User: A leucine on a strand of my target offers its backbone to two neighboring residues of a nanobody's CDR3. The target is a ribosomal protein eL8/eL30/eS12/Gadd45 domain-containing protein from Eubacteriales.

Target: MTKWRRNCWLMNDRLLSLLGLARRAGRLSLGNDPVLSSMEEGKVKLVLVCPDLSQRTLKGIESRAEAFGVPLVTIEQTMDQVSMSLGKRCGVLALNDEGFARKALTLTKTNGEDLII

Starting nanobody: DVQLVESGGGLVQPGGSLRLSCAASGFTFSDYGMGWFRQAPGKEREFIGAISSSGDRTYYAVSEKGRFTISRDNSKNTLYLQMNSLRPEDTAVYYCAALHPYIIYARGPEFYDYWGQGTLVTVSS

Modelled complex:
Amino acid sequence: MTKWRRNCWLMNDRLLSLLGLARRAGRLSLGNDPVLSSMEEGKVKLVLVCPDLSQRTLKGIESRAEAFGVPLVTIEQTMDQVSMSLGKRCGVLALNDEGFARKALTLTKTNGEDLII
Amino acid sequence: DVQLVESGGGLVQPGGSLRLSCAASGFTFSDYGMGWFRQAPGKEREFIGAISSSGDRTYYAVSEKGRFTISRDNSKNTLYLQMNSLRPEDTAVYYCAALHPYIIYARGPEFYDYWGQGTLVTVSS
């Protein structure tokens, strides 16, 4: 596979594309502090964390998600992949809309669940 | 076939203790976070708590903090709920459930893929 074709696969990532749409719709919070703020406002429907997020930040997000009853998922995309697609390097994101959250969960299931029947 | 089978329910006096078990089969238990729920007569199904796939993290509803302990033994494919200082309001059918993979934490029952049929706990004098 050529380097160009690898980049095309990254640019066509269905979850990252959905997050881009959510951002343009004003329904995505990016980064630890905006996500925590959105949770406190009661806006958040789903929190997503990158696998390379620091343990310290993850523990903080877990504690707040538990306190506010907000579902929390890990995604396969790294902080660098998020940066390339969304233009901001972050390891914590929040979807503030039920429709986007439900679609994101489906895409997360597809990435990990296609082999479980 | 996926199966979750709860056991250990029964009649217990107020202030008593009870340990529930949930035997899992038909899937790779160690890949799944697990949760406990309960449903009292005439009420909505209520989240009690959850445990990560490895067992290194537990999460509890605020109302249950300190009285209930969730644990798991991945070598026996078994989830546990230790309930202490039981009260009449703890009377309910108790369910175990398997959390969808990649979800670290969720309270909503819609995030759980597999469910047991429940075990009745009655707390009465």

How do they meet?

Reply: That leucine is L72, numbering each chain sequentially rather than by an antibody scheme. Binder I104 and Y105 form backbone hydrogen bonds with it, as binder Y102 does with target T74. Binder I103 and F111 cover a hydrophobic patch made of target P71, V73 and L105. All structures and outcomes here are computed, so experiments might show something different. Each mutant is built on and compared with the baseline, the best design so far.

User: What's the likely effect of Y102W/I104L/R107S?

Reply: Likely a loss in binding, so the baseline stays. Originally, binder Y102 hydrogen-bonds to target E76, I104 lies against target E62 and the strand, and R107 bonds to the backbone of target E66. The mutant cannot be placed reliably, and no single mutation can be blamed.

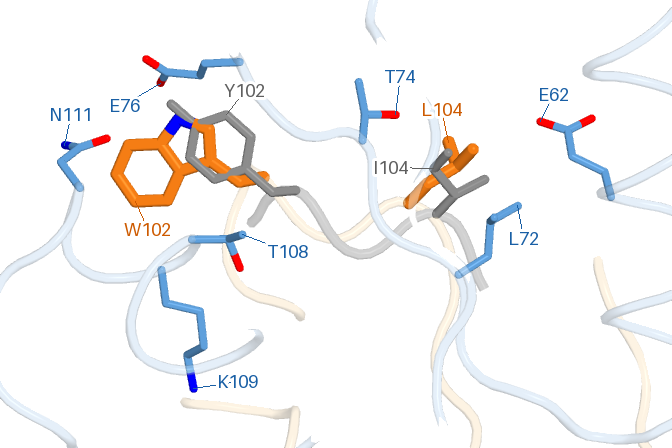
Y102W/I104L near target E62, L72, T74 and E76, with old side chains gray, new ones orange and target residues blue. Here and below, any dashes link polar atoms that lie close in one sampled model; the discussion ignores those that don't recur across predictions.

User: Would F111A strengthen how the binder grips the target?

Reply: No, it weakens the predicted grip, and F111 stays. Its ring rests on target P71 and L105. The mutant's binding geometry is uncertain, but alanine is probably too small to cover that patch.

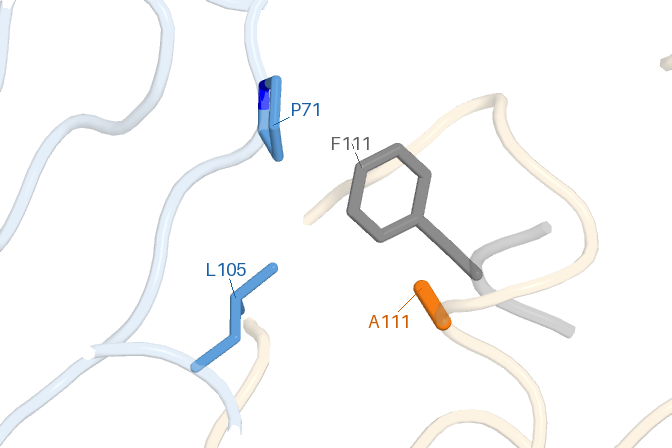
F111A beside target P71 and L105.

User: Does I104V/Y105H/R107N leave binding unchanged?

Reply: No, computed binding drops sharply, and the set is discarded. Binder Y105 normally lies across target A65, E66, G69 and V70, with I104 and R107 engaged nearby. All three side chains shrink, which may cost packing, but there is no dependable structure to confirm it.

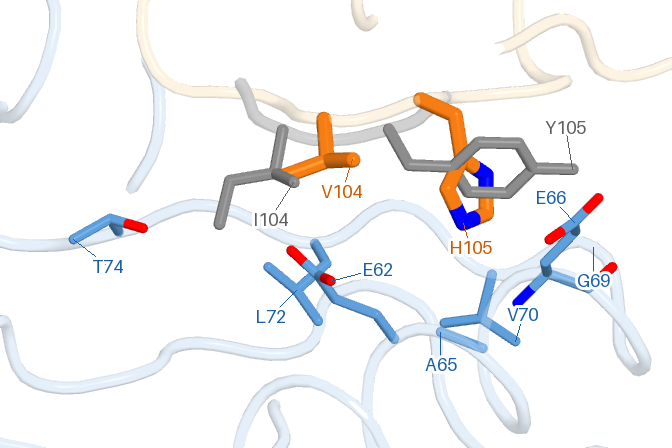
I104V/Y105H with target E62, A65, E66, V70 and L72.

User: Tell me whether I103V gains or loses affinity.

Reply: It gains a great deal of predicted affinity and becomes the baseline. Isoleucine touches target V73 and L105, while valine keeps only V73. A lost contact doesn't itself explain a gain, though the shorter branched side chain may let the loop settle more comfortably against the strand.

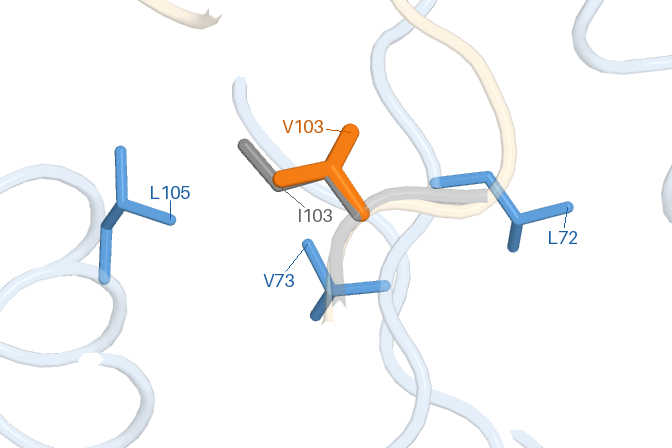
I103V beside target L72, V73 and L105.

User: Report the expected outcome of V103T/R107Y/F111I relative to the baseline.

Reply: Likely severely impaired, so none of it carries forward. The mutations alter the residues touching target V73, E66, G69, P71 and L105 all at once. No trustworthy arrangement emerges, and their separate effects can't be read from this mutant.

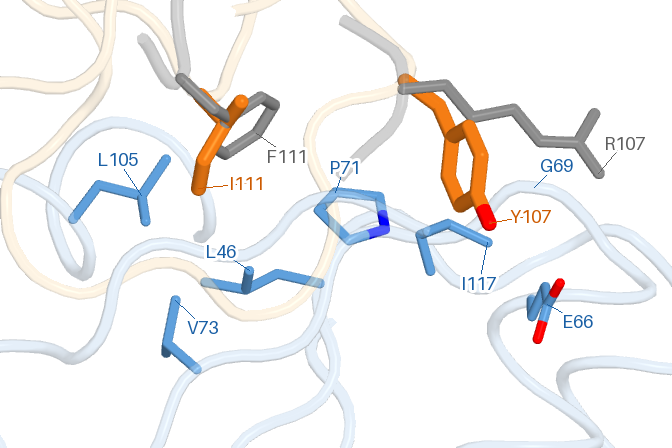
R107Y/F111I near target E66, G69, P71 and L105.

User: What is H100N likely to do?

Reply: A gain in binding is likely, and N100 joins the baseline. Like histidine, asparagine rests against target K109. Elsewhere, binder Y102 picks up contact with target N111, while binder D113 loses its salt bridge to K109. The smaller residue may allow a favorable shift of the loop, and that salt bridge appears dispensable.

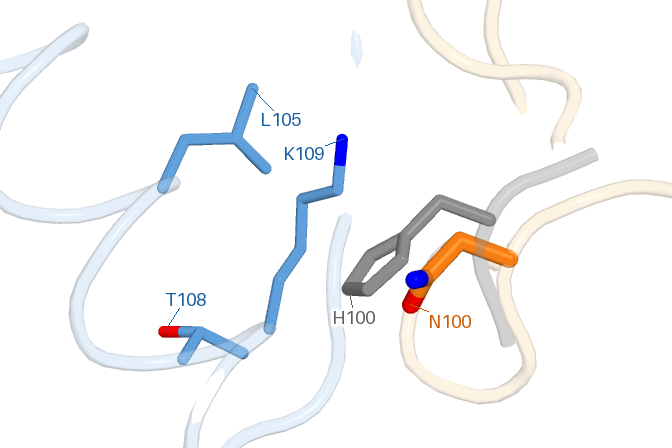
H100N with target L105, T108 and K109.

User: Would Y102R tighten the grip?

Reply: No, predicted binding stays roughly where it is, and the baseline keeps tyrosine. Arginine preserves the backbone bond to target T74, turns the hydrogen bond with E76 into a salt bridge, and hydrogen-bonds to N111. It also gives up packing against target T74 and N111, so the exchanges may cancel.

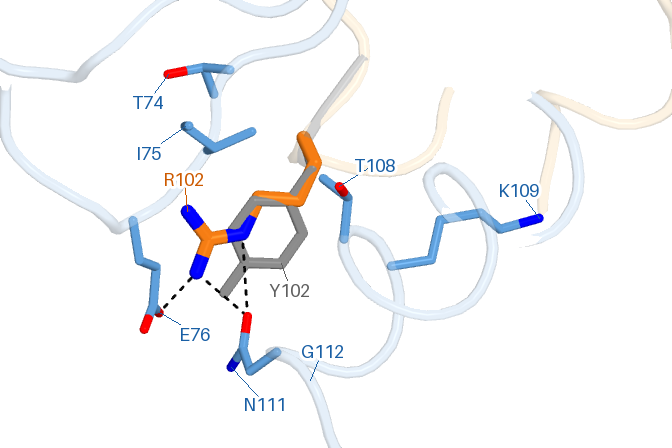
Y102R among target T74, E76, T108 and N111.

User: Is binding unchanged by Y102L/I104L/D113G?

Reply: No, modelled binding goes down, and the baseline holds. Both leucines keep their backbone bonds, but binder L102 loses target E76 and N111, and L104 loses target E62. Binder D113 only grazes target K109, and glycine has no lasting contact. Binder N100 also leaves K109, while Y59 gains a hydrogen bond and packing with target E62. The losses plausibly outweigh that gain, though no mutation is isolated.

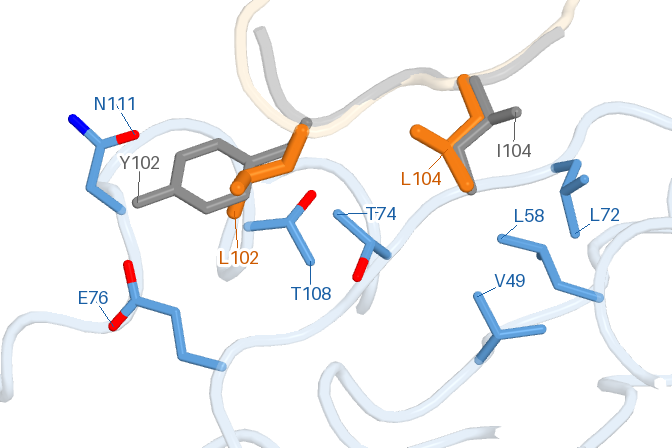
Y102L/I104L near target L58, L72, T74 and E76.

User: How is R107Y expected to compare with the baseline?

Reply: Likely much worse, so R107 stays. Arginine bonds to the backbone of target E66 and leans on G69, whereas the mutant has no reliable placement. A rigid ring may fit poorly at this helix end, where a flexible side chain can adapt.

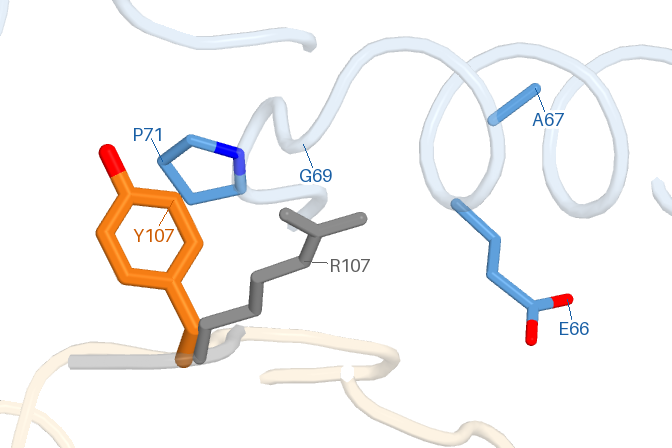
R107Y beside target E66, A67, G69 and P71.

User: What's the likely effect of Y112F?

Reply: Likely no real change, so the baseline stands. Neither ring holds a contact with the target. Binder Y59, Y60 and R107 lose their interactions with target E66, which suggests those contribute little, and that R107Y suffers from more than a missing hydrogen bond.

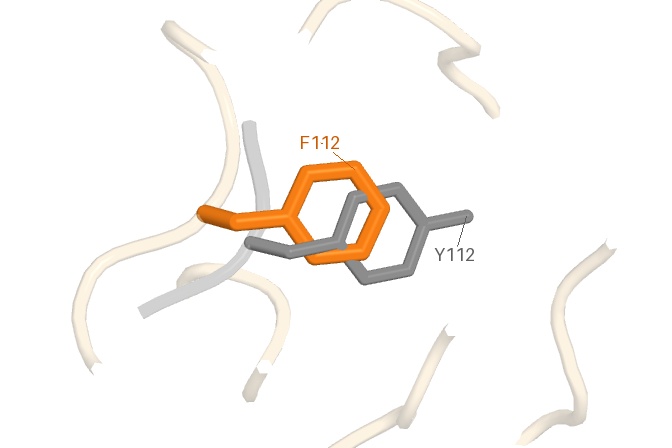
Y112F, with no target residue close enough to be drawn.

User: Would I104W strengthen the grip?

Reply: No, it greatly weakens the predicted grip and is dropped. Isoleucine fits between the target's helix, at E62, and its strand, at L72 to T74. The mutant yields no credible complex, perhaps because tryptophan is too bulky to fit there while the backbones stay paired.

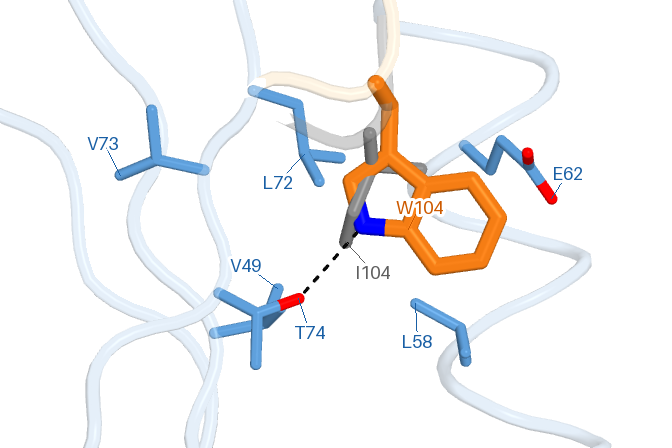
I104W among target V49, L58, E62 and L72.

User: Does Y102R/A106G/Y112F leave binding unchanged?

Reply: No, computed binding goes up, and all three enter the baseline. Binder R102 again forms a salt bridge with target E76 and a hydrogen bond with N111. Binder G106 gives up alanine's contact with target P71, F112 stays off the target, and binder E110 now meets target L105. The links from binder Y59, Y60 and R107 to target E66 disappear. Y102R and Y112F are each about neutral alone, so glycine's backbone freedom may help, by itself or only in this combination.

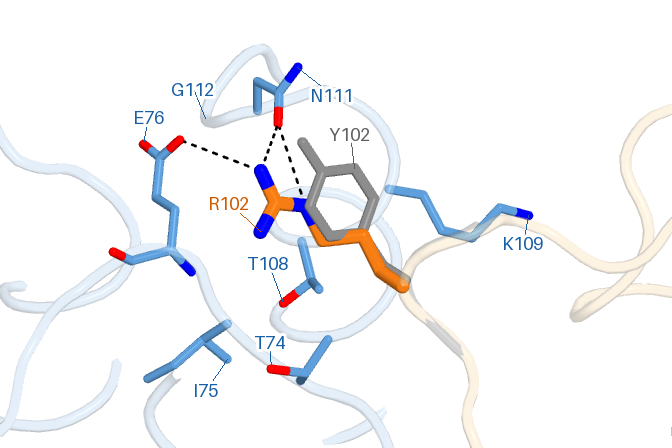
Y102R with target T74, E76, T108 and N111.

User: Does N100D gain or lose affinity?

Reply: It loses a lot of predicted affinity, so N100 remains. Aspartate might seem a natural partner for target K109, yet it only brushes the lysine, and binder R102 loses its packing against target T74. One possibility is that the charge sheds water without earning a salt bridge in return.

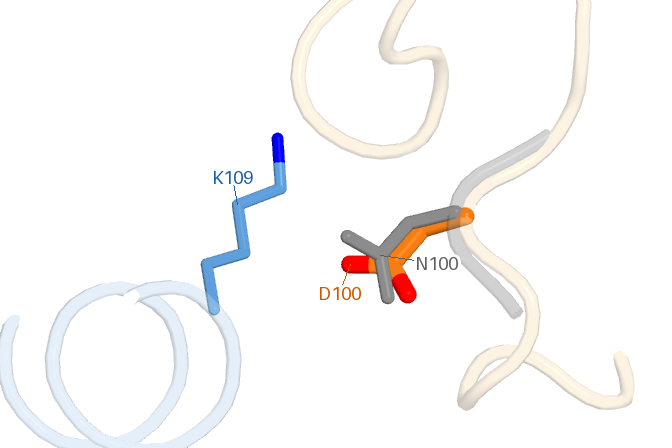
N100D beside target K109.

User: Give me the expected outcome of V103L against the baseline.

Reply: Likely badly impaired, and valine is kept. Valine sits on target V73, while the leucine mutant finds no well-defined position. Since isoleucine also trails valine, space here probably suits a short side chain.

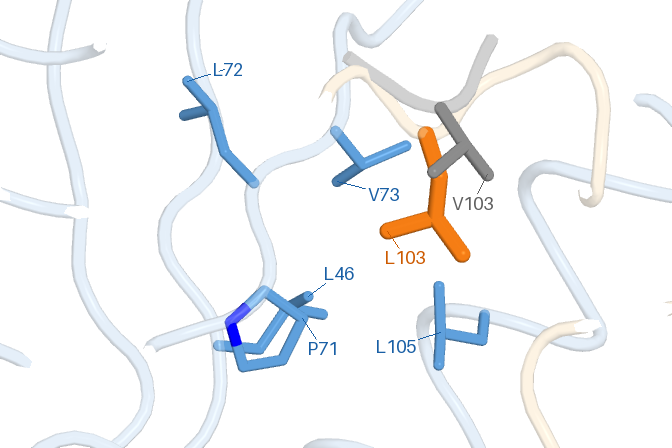
V103L near target P71, L72, V73 and L105.

User: What effect is V103T likely to have?

Reply: Likely a loss in binding, so the baseline is unchanged. Threonine is close to valine in shape, but only skims target L72 and V73. Swapping a methyl for a hydroxyl presumably suits this nonpolar spot poorly, so small size alone isn't enough.

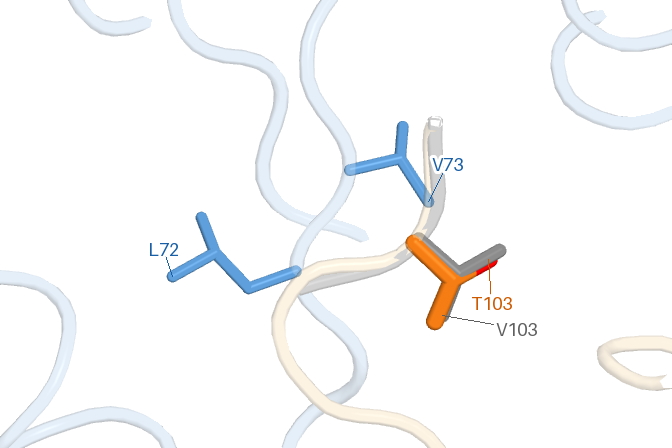
V103T beside target L72 and V73.

User: Would I104F make the binder hold on more tightly?

Reply: No, the modelled hold is far weaker, and I104 stays. Phenylalanine retains the backbone bond and packing with target L72 but loses E62. Binder R102 stops packing against target T74, and a new salt bridge from binder R57 to target E66 doesn't compensate. As with tryptophan, a ring may be a poor shape for this space.

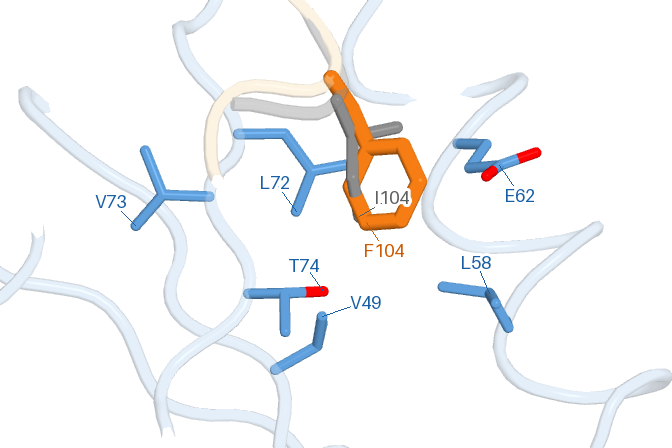
I104F among target V49, L58, E62, L72 and T74.

User: Which design comes out best, and what does this target want?

Reply: The best carries H100N/Y102R/I103V/A106G/Y112F. It is predicted to bind far better than the start, with a confidently modelled interface.

Its sequence: DVQLVESGGGLVQPGGSLRLSCAASGFTFSDYGMGWFRQAPGKEREFIGAISSSGDRTYYAVSEKGRFTISRDNSKNTLYLQMNSLRPEDTAVYYCAALNPRVIYGRGPEFFDYWGQGTLVTVSS

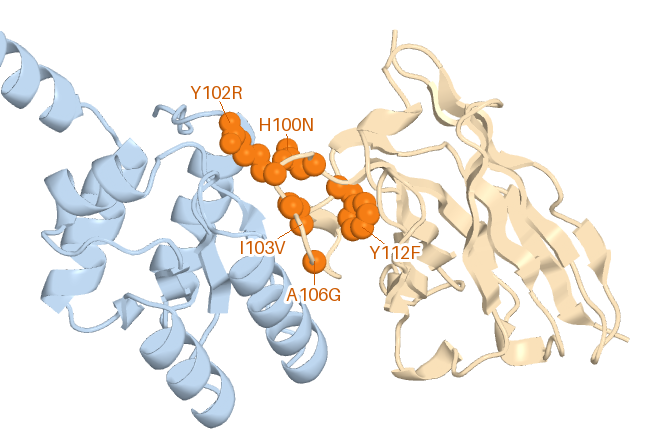
The final complex, with the target pale blue, the binder pale orange and side chains that differ from the start as orange spheres.

The predictions favor a CDR3 that pairs with the target's strand, through backbone bonds from binder 102 to target T74 and from binder 104 and 105 to target L72. Along that stretch they favor a small, nonpolar valine at 103 against target V73, and isoleucine at 104 between target E62 and L72. Binder F111 supplies a large hydrophobic face for target P71 and L105. Binder Y105 covers target E66, G69 and V70, though it is never changed alone.

At the polar edge, they favor neutral asparagine at binder 100 beside target K109, and either tyrosine or arginine at 102 to reach target E76. Glycine at binder 106 is supported only alongside R102 and F112.

They disfavor, in the binder, longer or polar side chains at 103, aromatic rings at 104, tyrosine at 107, aspartate at 100 and alanine at 111. A close fit along the strand appears to matter more than extra salt bridges.